# Designing a minibinder against haloacid dehalogenase type II

The target is haloacid dehalogenase type II from Actinomycetes.

Target sequence: MTTTKWLTFDCYGTLIDWRSGMTAALTTVAGPDATQLLTEYHHHEPVVQNEHPEWTYRAVLAEALRRAAHECDISLDEDGADVLGRTLPGWPLFPDTNEALRELKAKGYQLGILSNVDREALLQTLTGFDVDFDEIVTSSDIGSYKPAPPHFETFQKLSGVENADWIHVACSWFHDVEPADRHGIRSIYINREGTSHPTDLAAAVLPDLVTLNTVADQLFGNSD

Starting binder: SLVERYGKPLGPGEKAELRKIIERLIALVKASAARNRGDEEAYQQNKTDIAVLTRIMERLMDPNISNAERKKLLRIAQEYYDAA

A model of the two together, with the target as the first chain:
Amino acid sequence: MTTTKWLTFDCYGTLIDWRSGMTAALTTVAGPDATQLLTEYHHHEPVVQNEHPEWTYRAVLAEALRRAAHECDISLDEDGADVLGRTLPGWPLFPDTNEALRELKAKGYQLGILSNVDREALLQTLTGFDVDFDEIVTSSDIGSYKPAPPHFETFQKLSGVENADWIHVACSWFHDVEPADRHGIRSIYINREGTSHPTDLAAAVLPDLVTLNTVADQLFGNSD
Amino acid sequence: SLVERYGKPLGPGEKAELRKIIERLIALVKASAARNRGDEEAYQQNKTDIAVLTRIMERLMDPNISNAERKKLLRIAQEYYDAA
């Protein structure tokens, strides 16, 4: 009678405050120029990732930062170029992350991660969480990045989840909401920064994780 | 079938046999990926298959794996075995 329900999560930006983490890291190498550098970095990261879809995420971060620093006329040595990848495992959780995940586990939900990151780095990040995840899929496991299909397909094969019993929770429209829709599953878009977004693909839009457990219950209905 | 032979707690010899079987399946999928580089859909499917088989091998070698989980993973591996 009872069908197991799954929530899968993007990690960095959804559960982990990547902006605070990156800003702190970039301040150590660029001081007052950190905000400018972060803005320029965001122009390069998608380009590097698209050019090198089999690279580790650590390599993508470093190359994108080298390009951004060049555009900003900021000098980085090899160690400075690696600052984002080196520090990523220690980036902070959002204040709502642990309580939201504990509430979901207490309700019997299975939890997964679908992330564009290296597995070893993600496992270190997860030491700060109050719950264990029941299945994890990373770009380093696959050799490719979301929005390509393999994250969702690999997860479904390993978990056995049916589309109706699966909701994806994420802060990225492009990397997560769009491919979830293509895979035929519902998503909850977490819009922490108030970013403009289309309105037609996500089953719900939330500003953070605080009401996630209530919304997940509603979307699964009275799933018996 | 893999479940019939390996769907129980495994000794070192049986773990070694099972590892070799899964490694061979991974090698076959990698060979298929090399042939499929010009077919993006097939190539992405090969990446999914390698990721699934690699995770299955890691989990099956875990001494703490439950019998239920072992059998589930072996059924997935059997699908690849039959297709090879």

Every structure and every effect on binding described here is computed, not measured.

## The faces of binder helices 3 and 4

Round 1. What happens when the starting binder takes p.Gln44Tyr, p.Ala51His and p.Arg55Trp in helix 3, with p.Tyr80Gln in helix 4?

Result: The set is predicted to be strongly deleterious. Originally, Gln44 rests on target Pro150, Ala51 on Ile142 and Arg55 on Leu158, while Tyr80 grazes Lys157. The variant cannot be placed reliably, so crowding by the new rings is only an inference.

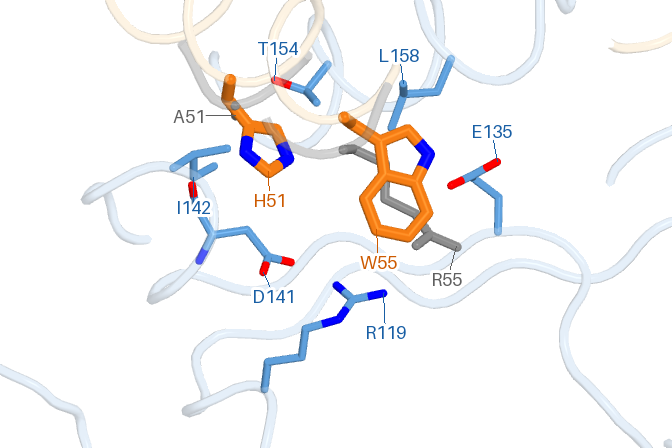
Mutations p.Arg55Trp and p.Ala51His near target Glu135, Ile142 and Leu158, with old side chains gray, new ones orange and target residues blue. Dashes in these pictures mark polar contacts in a single prediction; the description keeps to bonds found in a majority of the models.

Round 2. How does the starting binder respond to p.Ala51Ile and p.Glu79Leu?

Result: A strongly deleterious effect is predicted. Ile51 still meets target Ile142, but binder Lys47 loses its hold on Ile142 and Gly143, perhaps because the branched side chain needs more room. Leu79 also gives up the salt bridge to target Lys157. Either mutation could be responsible.

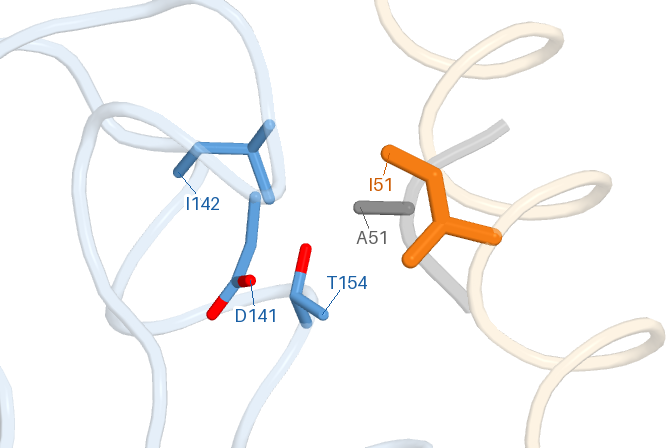
Mutation p.Ala51Ile beside target Asp141, Ile142 and Thr154.

Round 3. What follows from pairing p.Gln44His in helix 3 with p.Lys72Ile in helix 4?

Result: The pair is predicted to be strongly deleterious, and no dependable complex emerges. In the starting binder, Gln44 lies against target Pro150 and Lys72 hydrogen-bonds to the backbone of target Leu158. An isoleucine side chain cannot make that bond, but this does not establish the cause.

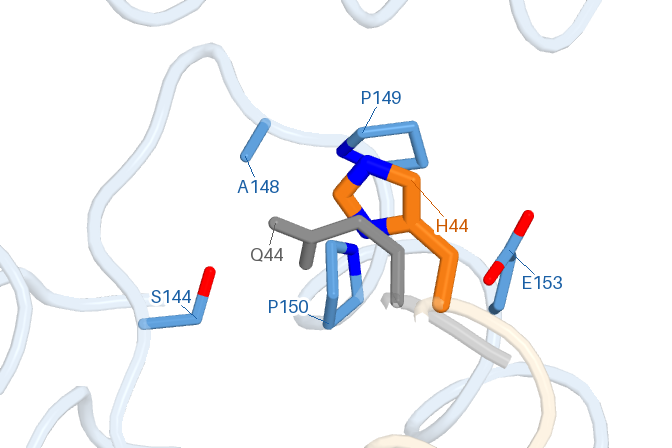
Mutation p.Gln44His near target Pro149, Pro150 and Glu153.

Round 4. What if p.Glu40Ser, in helix 3, accompanies p.Gln44His and p.Lys72Ile?

Result: The prediction is again strongly deleterious, with the binder's placement uncertain. Glu40 has no lasting target contact, and removing its charge does not rescue the other mutations. The starting binder remains the best design so far.

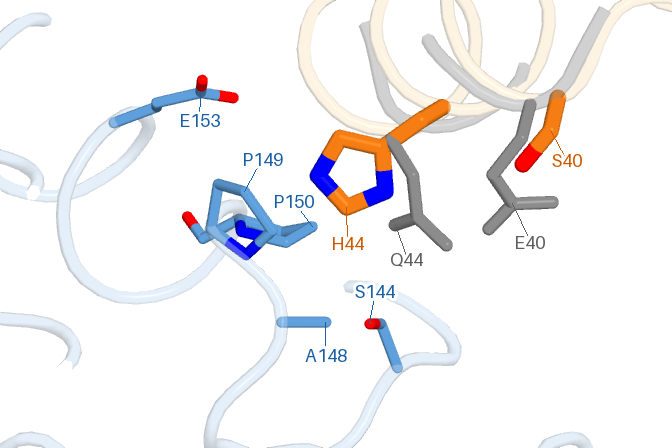
Mutations p.Gln44His and p.Glu40Ser with target Ser144, Pro150 and Glu153.

## Along binder helix 3

Round 5. How do p.Gln44Asn, p.Arg55Val, p.Ile56Ala and p.Glu58His affect the design?

Result: Together they are predicted to be beneficial, and all are carried forward. Asn44 stays on target Pro150. Arg55 pairs with target Glu135 but sits near the positive Arg119; Val55 gives up both the attraction and the repulsion and nestles against target Asp141 and Leu158. His58 brushes target Arg119 and Asp141, while Ala56 has no steady partner. Binder Ala51 gains contact with target Asp141 and Thr154, suggesting a closer fit, though no single mutation can take the credit.

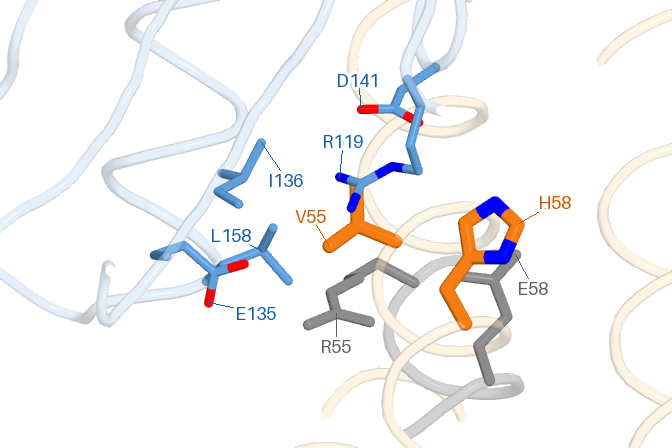
Mutations p.Arg55Val and p.Glu58His among target Arg119, Glu135, Asp141 and Leu158.

Round 6. What comes of p.Arg37Asn in a loop, plus p.Lys47Tyr, p.Thr48Asn and p.Thr54Tyr?

Result: Against the best design so far, this is predicted to be strongly deleterious. Binder Arg37 and Lys47 form salt bridges with target Glu54, which their uncharged replacements cannot do. Binder Thr48 hydrogen-bonds to target Glu153, and binder Thr54 skims Asp141. Lost polar contacts or added bulk may be at fault, but there is no trustworthy model to distinguish them.

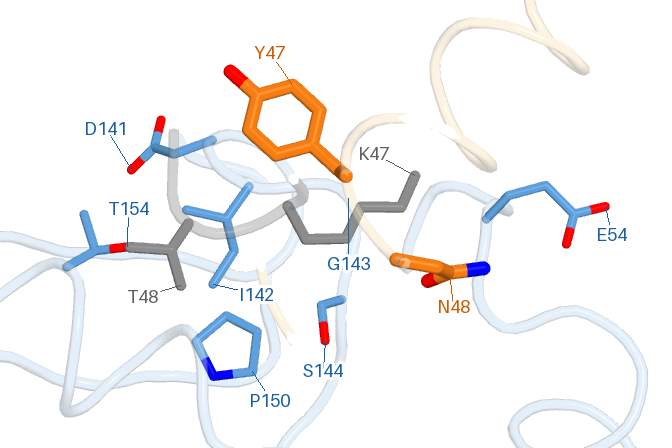
Mutations p.Lys47Tyr and p.Thr48Asn near target Glu54, Ile142 and Pro150.

Round 7. What is the effect of p.Ala51Tyr, p.Val52Trp and p.Arg59Tyr?

Result: These aromatic replacements are predicted to be strongly deleterious and leave the binding arrangement unresolved. Ala51 and Val52 already sit against target Thr154, so large rings probably lack room. Tyrosine also cannot reproduce the salt bridge from Arg59 to target Glu135.

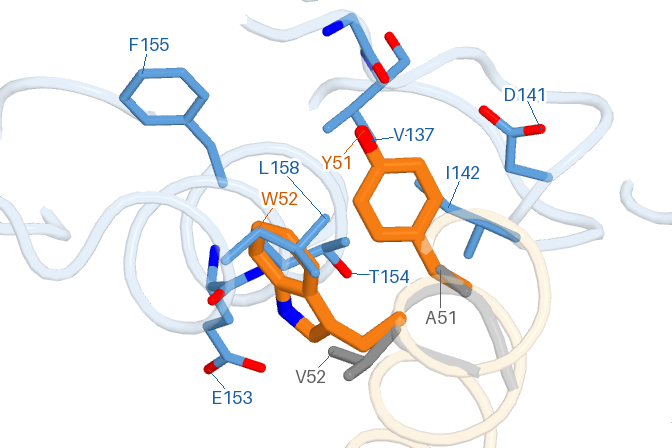
Mutations p.Ala51Tyr and p.Val52Trp laid onto the earlier design's pose, near target Asp141, Ile142 and Thr154.

Round 8. How does the design fare with p.Arg37Lys, p.Lys47Val, p.Thr48Leu and p.Val55Tyr?

Result: The combination is predicted to be deleterious. The binder shifts, and Tyr55 hydrogen-bonds to target Glu135 and the Ile136 backbone while spreading over a patch that includes Ile142 and Leu158. However, positions 37 and 47 lose their salt bridges to target Glu54, and Leu48 touches target Glu153 without the former hydrogen bond. Extensive contact at one position apparently fails to offset losses elsewhere.

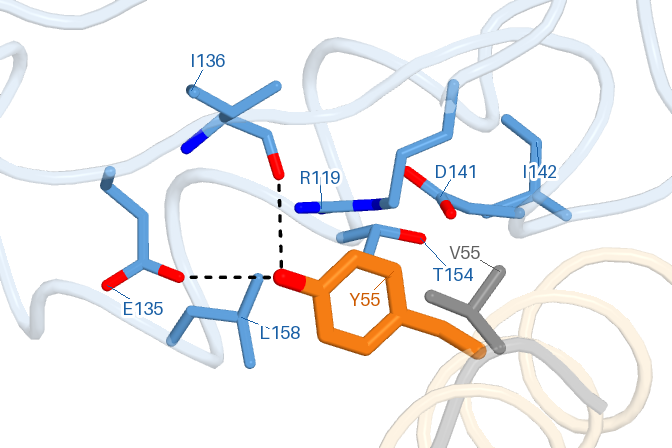
Mutation p.Val55Tyr near target Glu135, Ile136 and Leu158, with the old binder laid onto the new pose.

## Around target Glu135 and Leu158

Round 9. What do p.Asn46Asp in helix 3 and p.Glu69Arg in helix 4 do?

Result: They are predicted to be beneficial, and both join the best design so far. Glu69 holds a negative charge near target Glu135, whereas Arg69 forms a salt bridge with it. Binder Lys72 moves its hydrogen bond from the backbone of target Leu158 to that of Ser159. Position 46 has no stable target contact before or after, so relief of repulsion at 69 is the likelier explanation, although it is not tested alone.

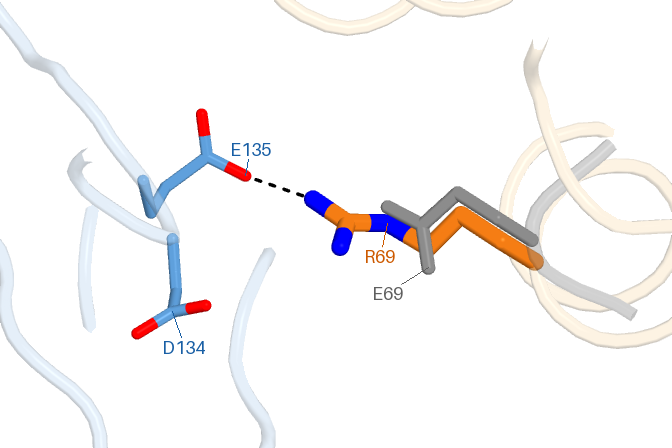
Mutation p.Glu69Arg beside target Asp134 and Glu135.

Round 10. Where do p.Tyr43Asn, p.Ala51His, p.Val52Thr and p.Arg59Lys, all in helix 3, leave the design?

Result: Their predicted effect is strongly deleterious. Beforehand, Tyr43 hydrogen-bonds to target Glu54, Val52 leans on Thr154 and Lys157, and Arg59 engages Asp134 and Glu135. No convincing complex shows what survives, but a larger residue at 51 is again a suspect.

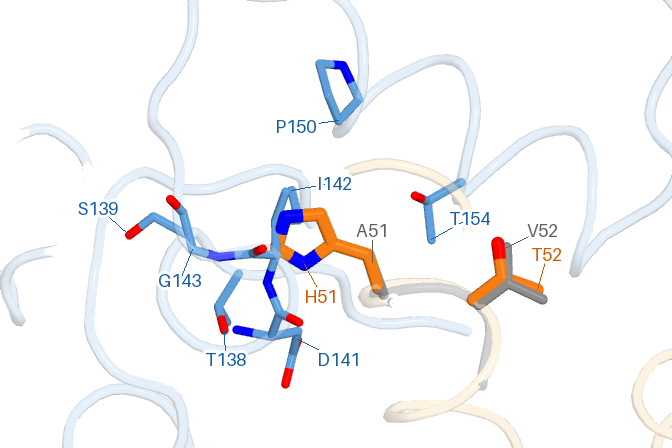
Mutations p.Ala51His and p.Val52Thr laid onto the earlier design's pose, near target Asp141, Ile142 and Thr154.

Round 11. What is the net effect of p.Asn44Asp, p.Lys47Leu, p.Val55Arg and p.Arg69Ser?

Result: The set is predicted to be roughly neutral and is not kept. Asp44, Leu47 and Arg55 preserve contact with target Pro150, Ile142 and Leu158, respectively. Yet Arg55 again approaches target Arg119, Ser69 loses the bridge to Glu135, and binder Arg37 and Tyr43 release target Glu54. The contacts do not explain why this costs so little, but the outcome suggests that Lys47, Val55 and Arg69 are not indispensable.

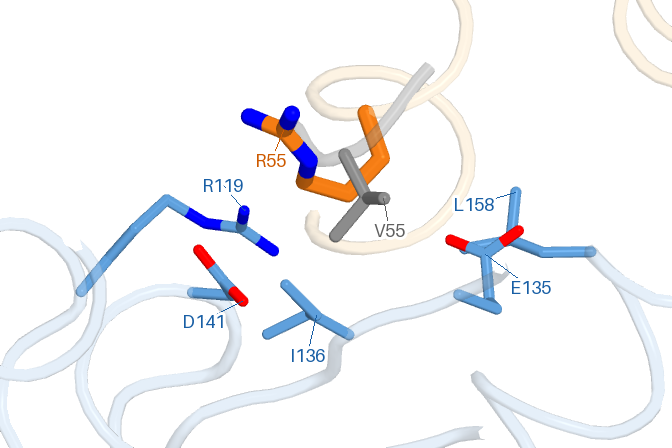
Mutation p.Val55Arg near target Arg119, Glu135 and Leu158.

Round 12. How do p.Arg59Ser, p.Arg69Gln and p.Lys72Ile compare with the best design so far?

Result: They are predicted to be strongly deleterious. Ser59 and Gln69 still reach target Glu135, but through hydrogen bonds in place of salt bridges. Ile72 loses the bond to the target Ser159 backbone and only grazes Leu158. Farther away, contacts with target Glu54 and Pro150 disappear. Since round 11 tolerates losing Arg69 while Arg59 remains, Glu135 may need a positive partner from at least one of these positions.

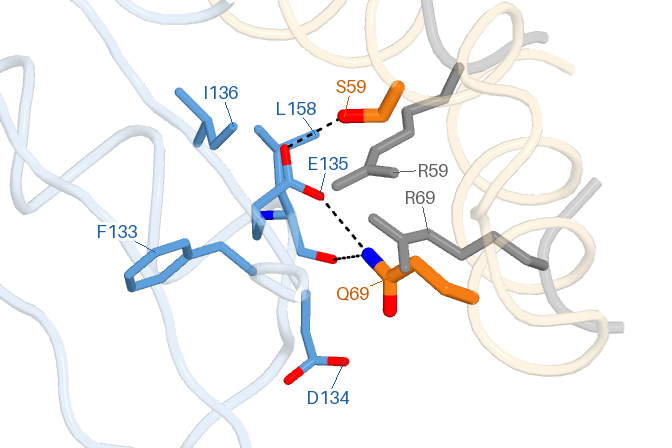
Mutations p.Arg59Ser and p.Arg69Gln around target Asp134, Glu135 and Leu158.

Round 13. What happens with p.Asn44Ile, p.Val55Asp and p.Glu79Gln?

Result: A strongly deleterious outcome is predicted, with no reliable docking. Asn44 normally meets target Pro150, and Val55 meets Asp141 and Leu158, where aspartate would probably be ill suited between an acid and a hydrophobic side chain. Gln79 also lacks the charge that pairs with target Lys157.

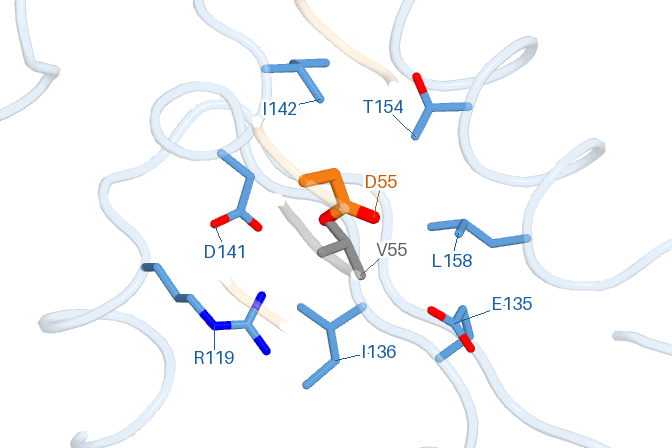
Mutation p.Val55Asp among target Arg119, Asp141 and Leu158.

## Around target Ile142 and Thr154

Round 14. What do p.Lys47Val and p.His58Asn bring to helix 3?

Result: This pair is predicted to be strongly deleterious. Val47 keeps contact with target Ile142 and Pro150 but not Gly143, and Asn58 hardly reaches target Arg119, on which His58 rests. Binder Arg37 and Tyr43 let go of target Glu54, and Asn44 leaves Pro150. Some of these losses are tolerated in round 11, so valine's shorter, branched shape or the loss of histidine may matter more.

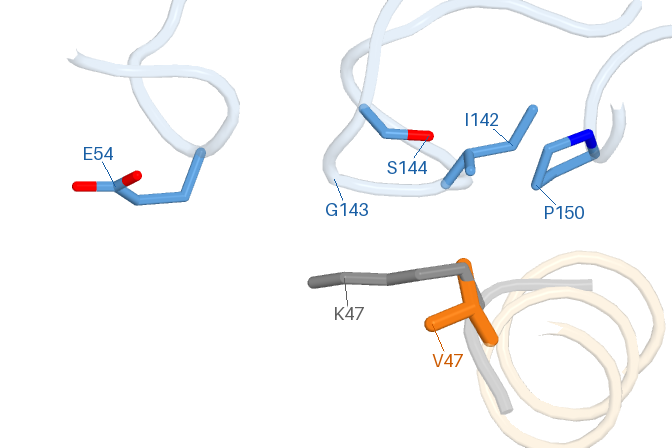
Mutation p.Lys47Val near target Glu54, Ile142, Gly143 and Pro150.

Round 15. How does p.Ala51Gly perform alongside p.Lys72Ser and p.Ala77Leu in helix 4?

Result: The trio is predicted to be beneficial and is carried forward. Gly51 only lightly touches target Asp141, Ile142 and Thr154, but its neighbours gain. Binder Thr48 now meets target Pro150 and hydrogen-bonds through its backbone to Thr154, while binder Thr54 bonds to the target Asp141 backbone. Removing a methyl group may let the helix settle closer, despite glycine's usual cost to helix stability. Neither Ser72 nor Leu77 has a persistent target contact, though indirect contributions remain possible.

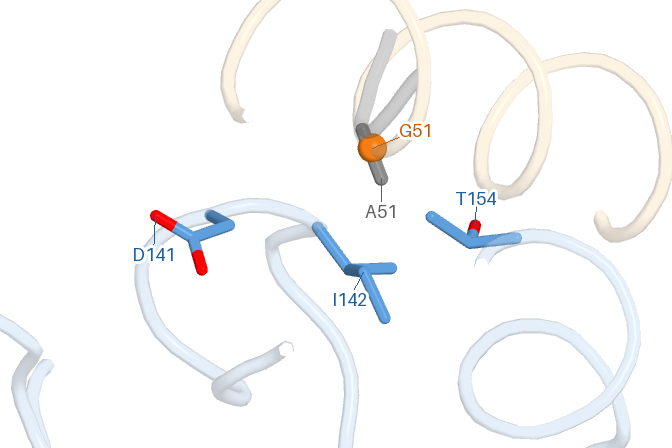
Mutation p.Ala51Gly facing target Asp141, Ile142 and Thr154.

Round 16. What follows from p.Lys47Trp and p.Arg59Lys?

Result: The predicted effect is deleterious. Lys59 retains arginine's links to target Asp134 and Glu135. Trp47 lies against target Ile142 and Gly143 but forfeits the Glu54 salt bridge, the Gly143 backbone hydrogen bond and the Pro150 contact. Binder Asn44 also leaves Pro150, so the cost more plausibly arises around position 47.

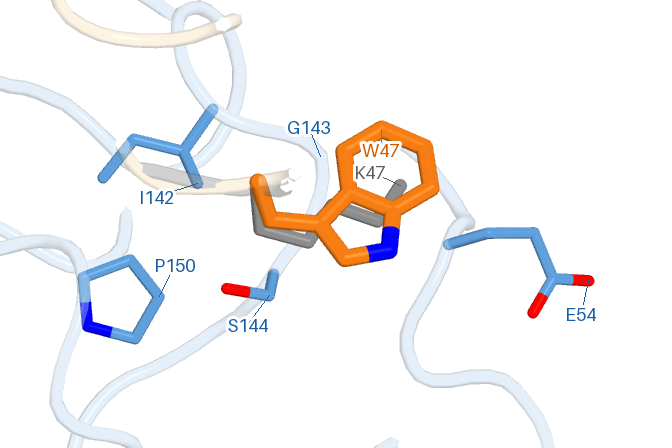
Mutation p.Lys47Trp beside target Glu54, Ile142, Gly143 and Pro150.

Round 17. How does the design respond to p.Val52Glu and p.Thr54Lys?

Result: These mutations are predicted to be strongly deleterious. Glu52 gains a salt bridge to target Lys157, but binder Ile76 and Glu79 lose that residue, suggesting that the new acid competes with helix 4. Position 52 also leaves target Thr154, and Lys54 touches target Asp141 without threonine's hydrogen bond to its backbone.

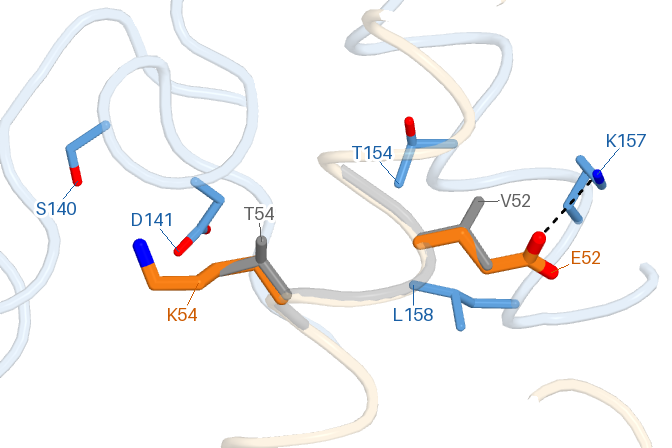
Mutations p.Val52Glu and p.Thr54Lys near target Asp141, Thr154 and Lys157.

## The whole interface

The best design overall comes from round 15 and combines the mutations of rounds 5, 9 and 15. Together they are predicted to be strongly beneficial relative to the start, and the interface is modelled with confidence.

Final binder: SLVERYGKPLGPGEKAELRKIIERLIALVKASAARNRGDEEAYNQDKTDIGVLTVAMHRLMDPNISNARRKSLLRILQEYYDAA

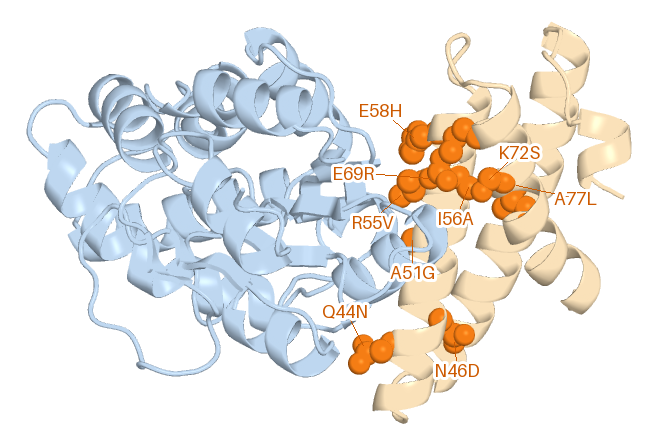
The final complex, with the target pale blue, the binder pale orange and side chains that differ from the start as orange spheres.

The predictions favor a binder whose helix 3 lies close against target Asp141, Ile142, Pro150 and Thr154. Because mutations always come in groups, each positional preference is an inference. The centre appears to need compact side chains: glycine or alanine at 51, valine at 52 and 55 for packing, and threonine at 48 and 54 for hydrogen bonds. Binder Asn44, Ile50 and His58 extend the contact to target Pro150, Ile142 and Arg119, respectively.

Around this centre, the predictions favor complementary charges and polar groups. Binder Arg37, Tyr43 and Lys47 engage target Glu54, while binder Arg59 and Arg69 pair with target Glu135. Binder Glu79 pairs with target Lys157, which also rests against Ile76.

They disfavor anything larger than alanine at 51, acids at 52 or 55, aromatic rings at 47 or 55, valine at 47, and leaving target Glu135 or Lys157 without a charged partner. Isoleucine at 72 appears only in strongly deleterious sets, although serine is accommodated there. A new contact is best judged by what happens to the rest of the interface when it forms.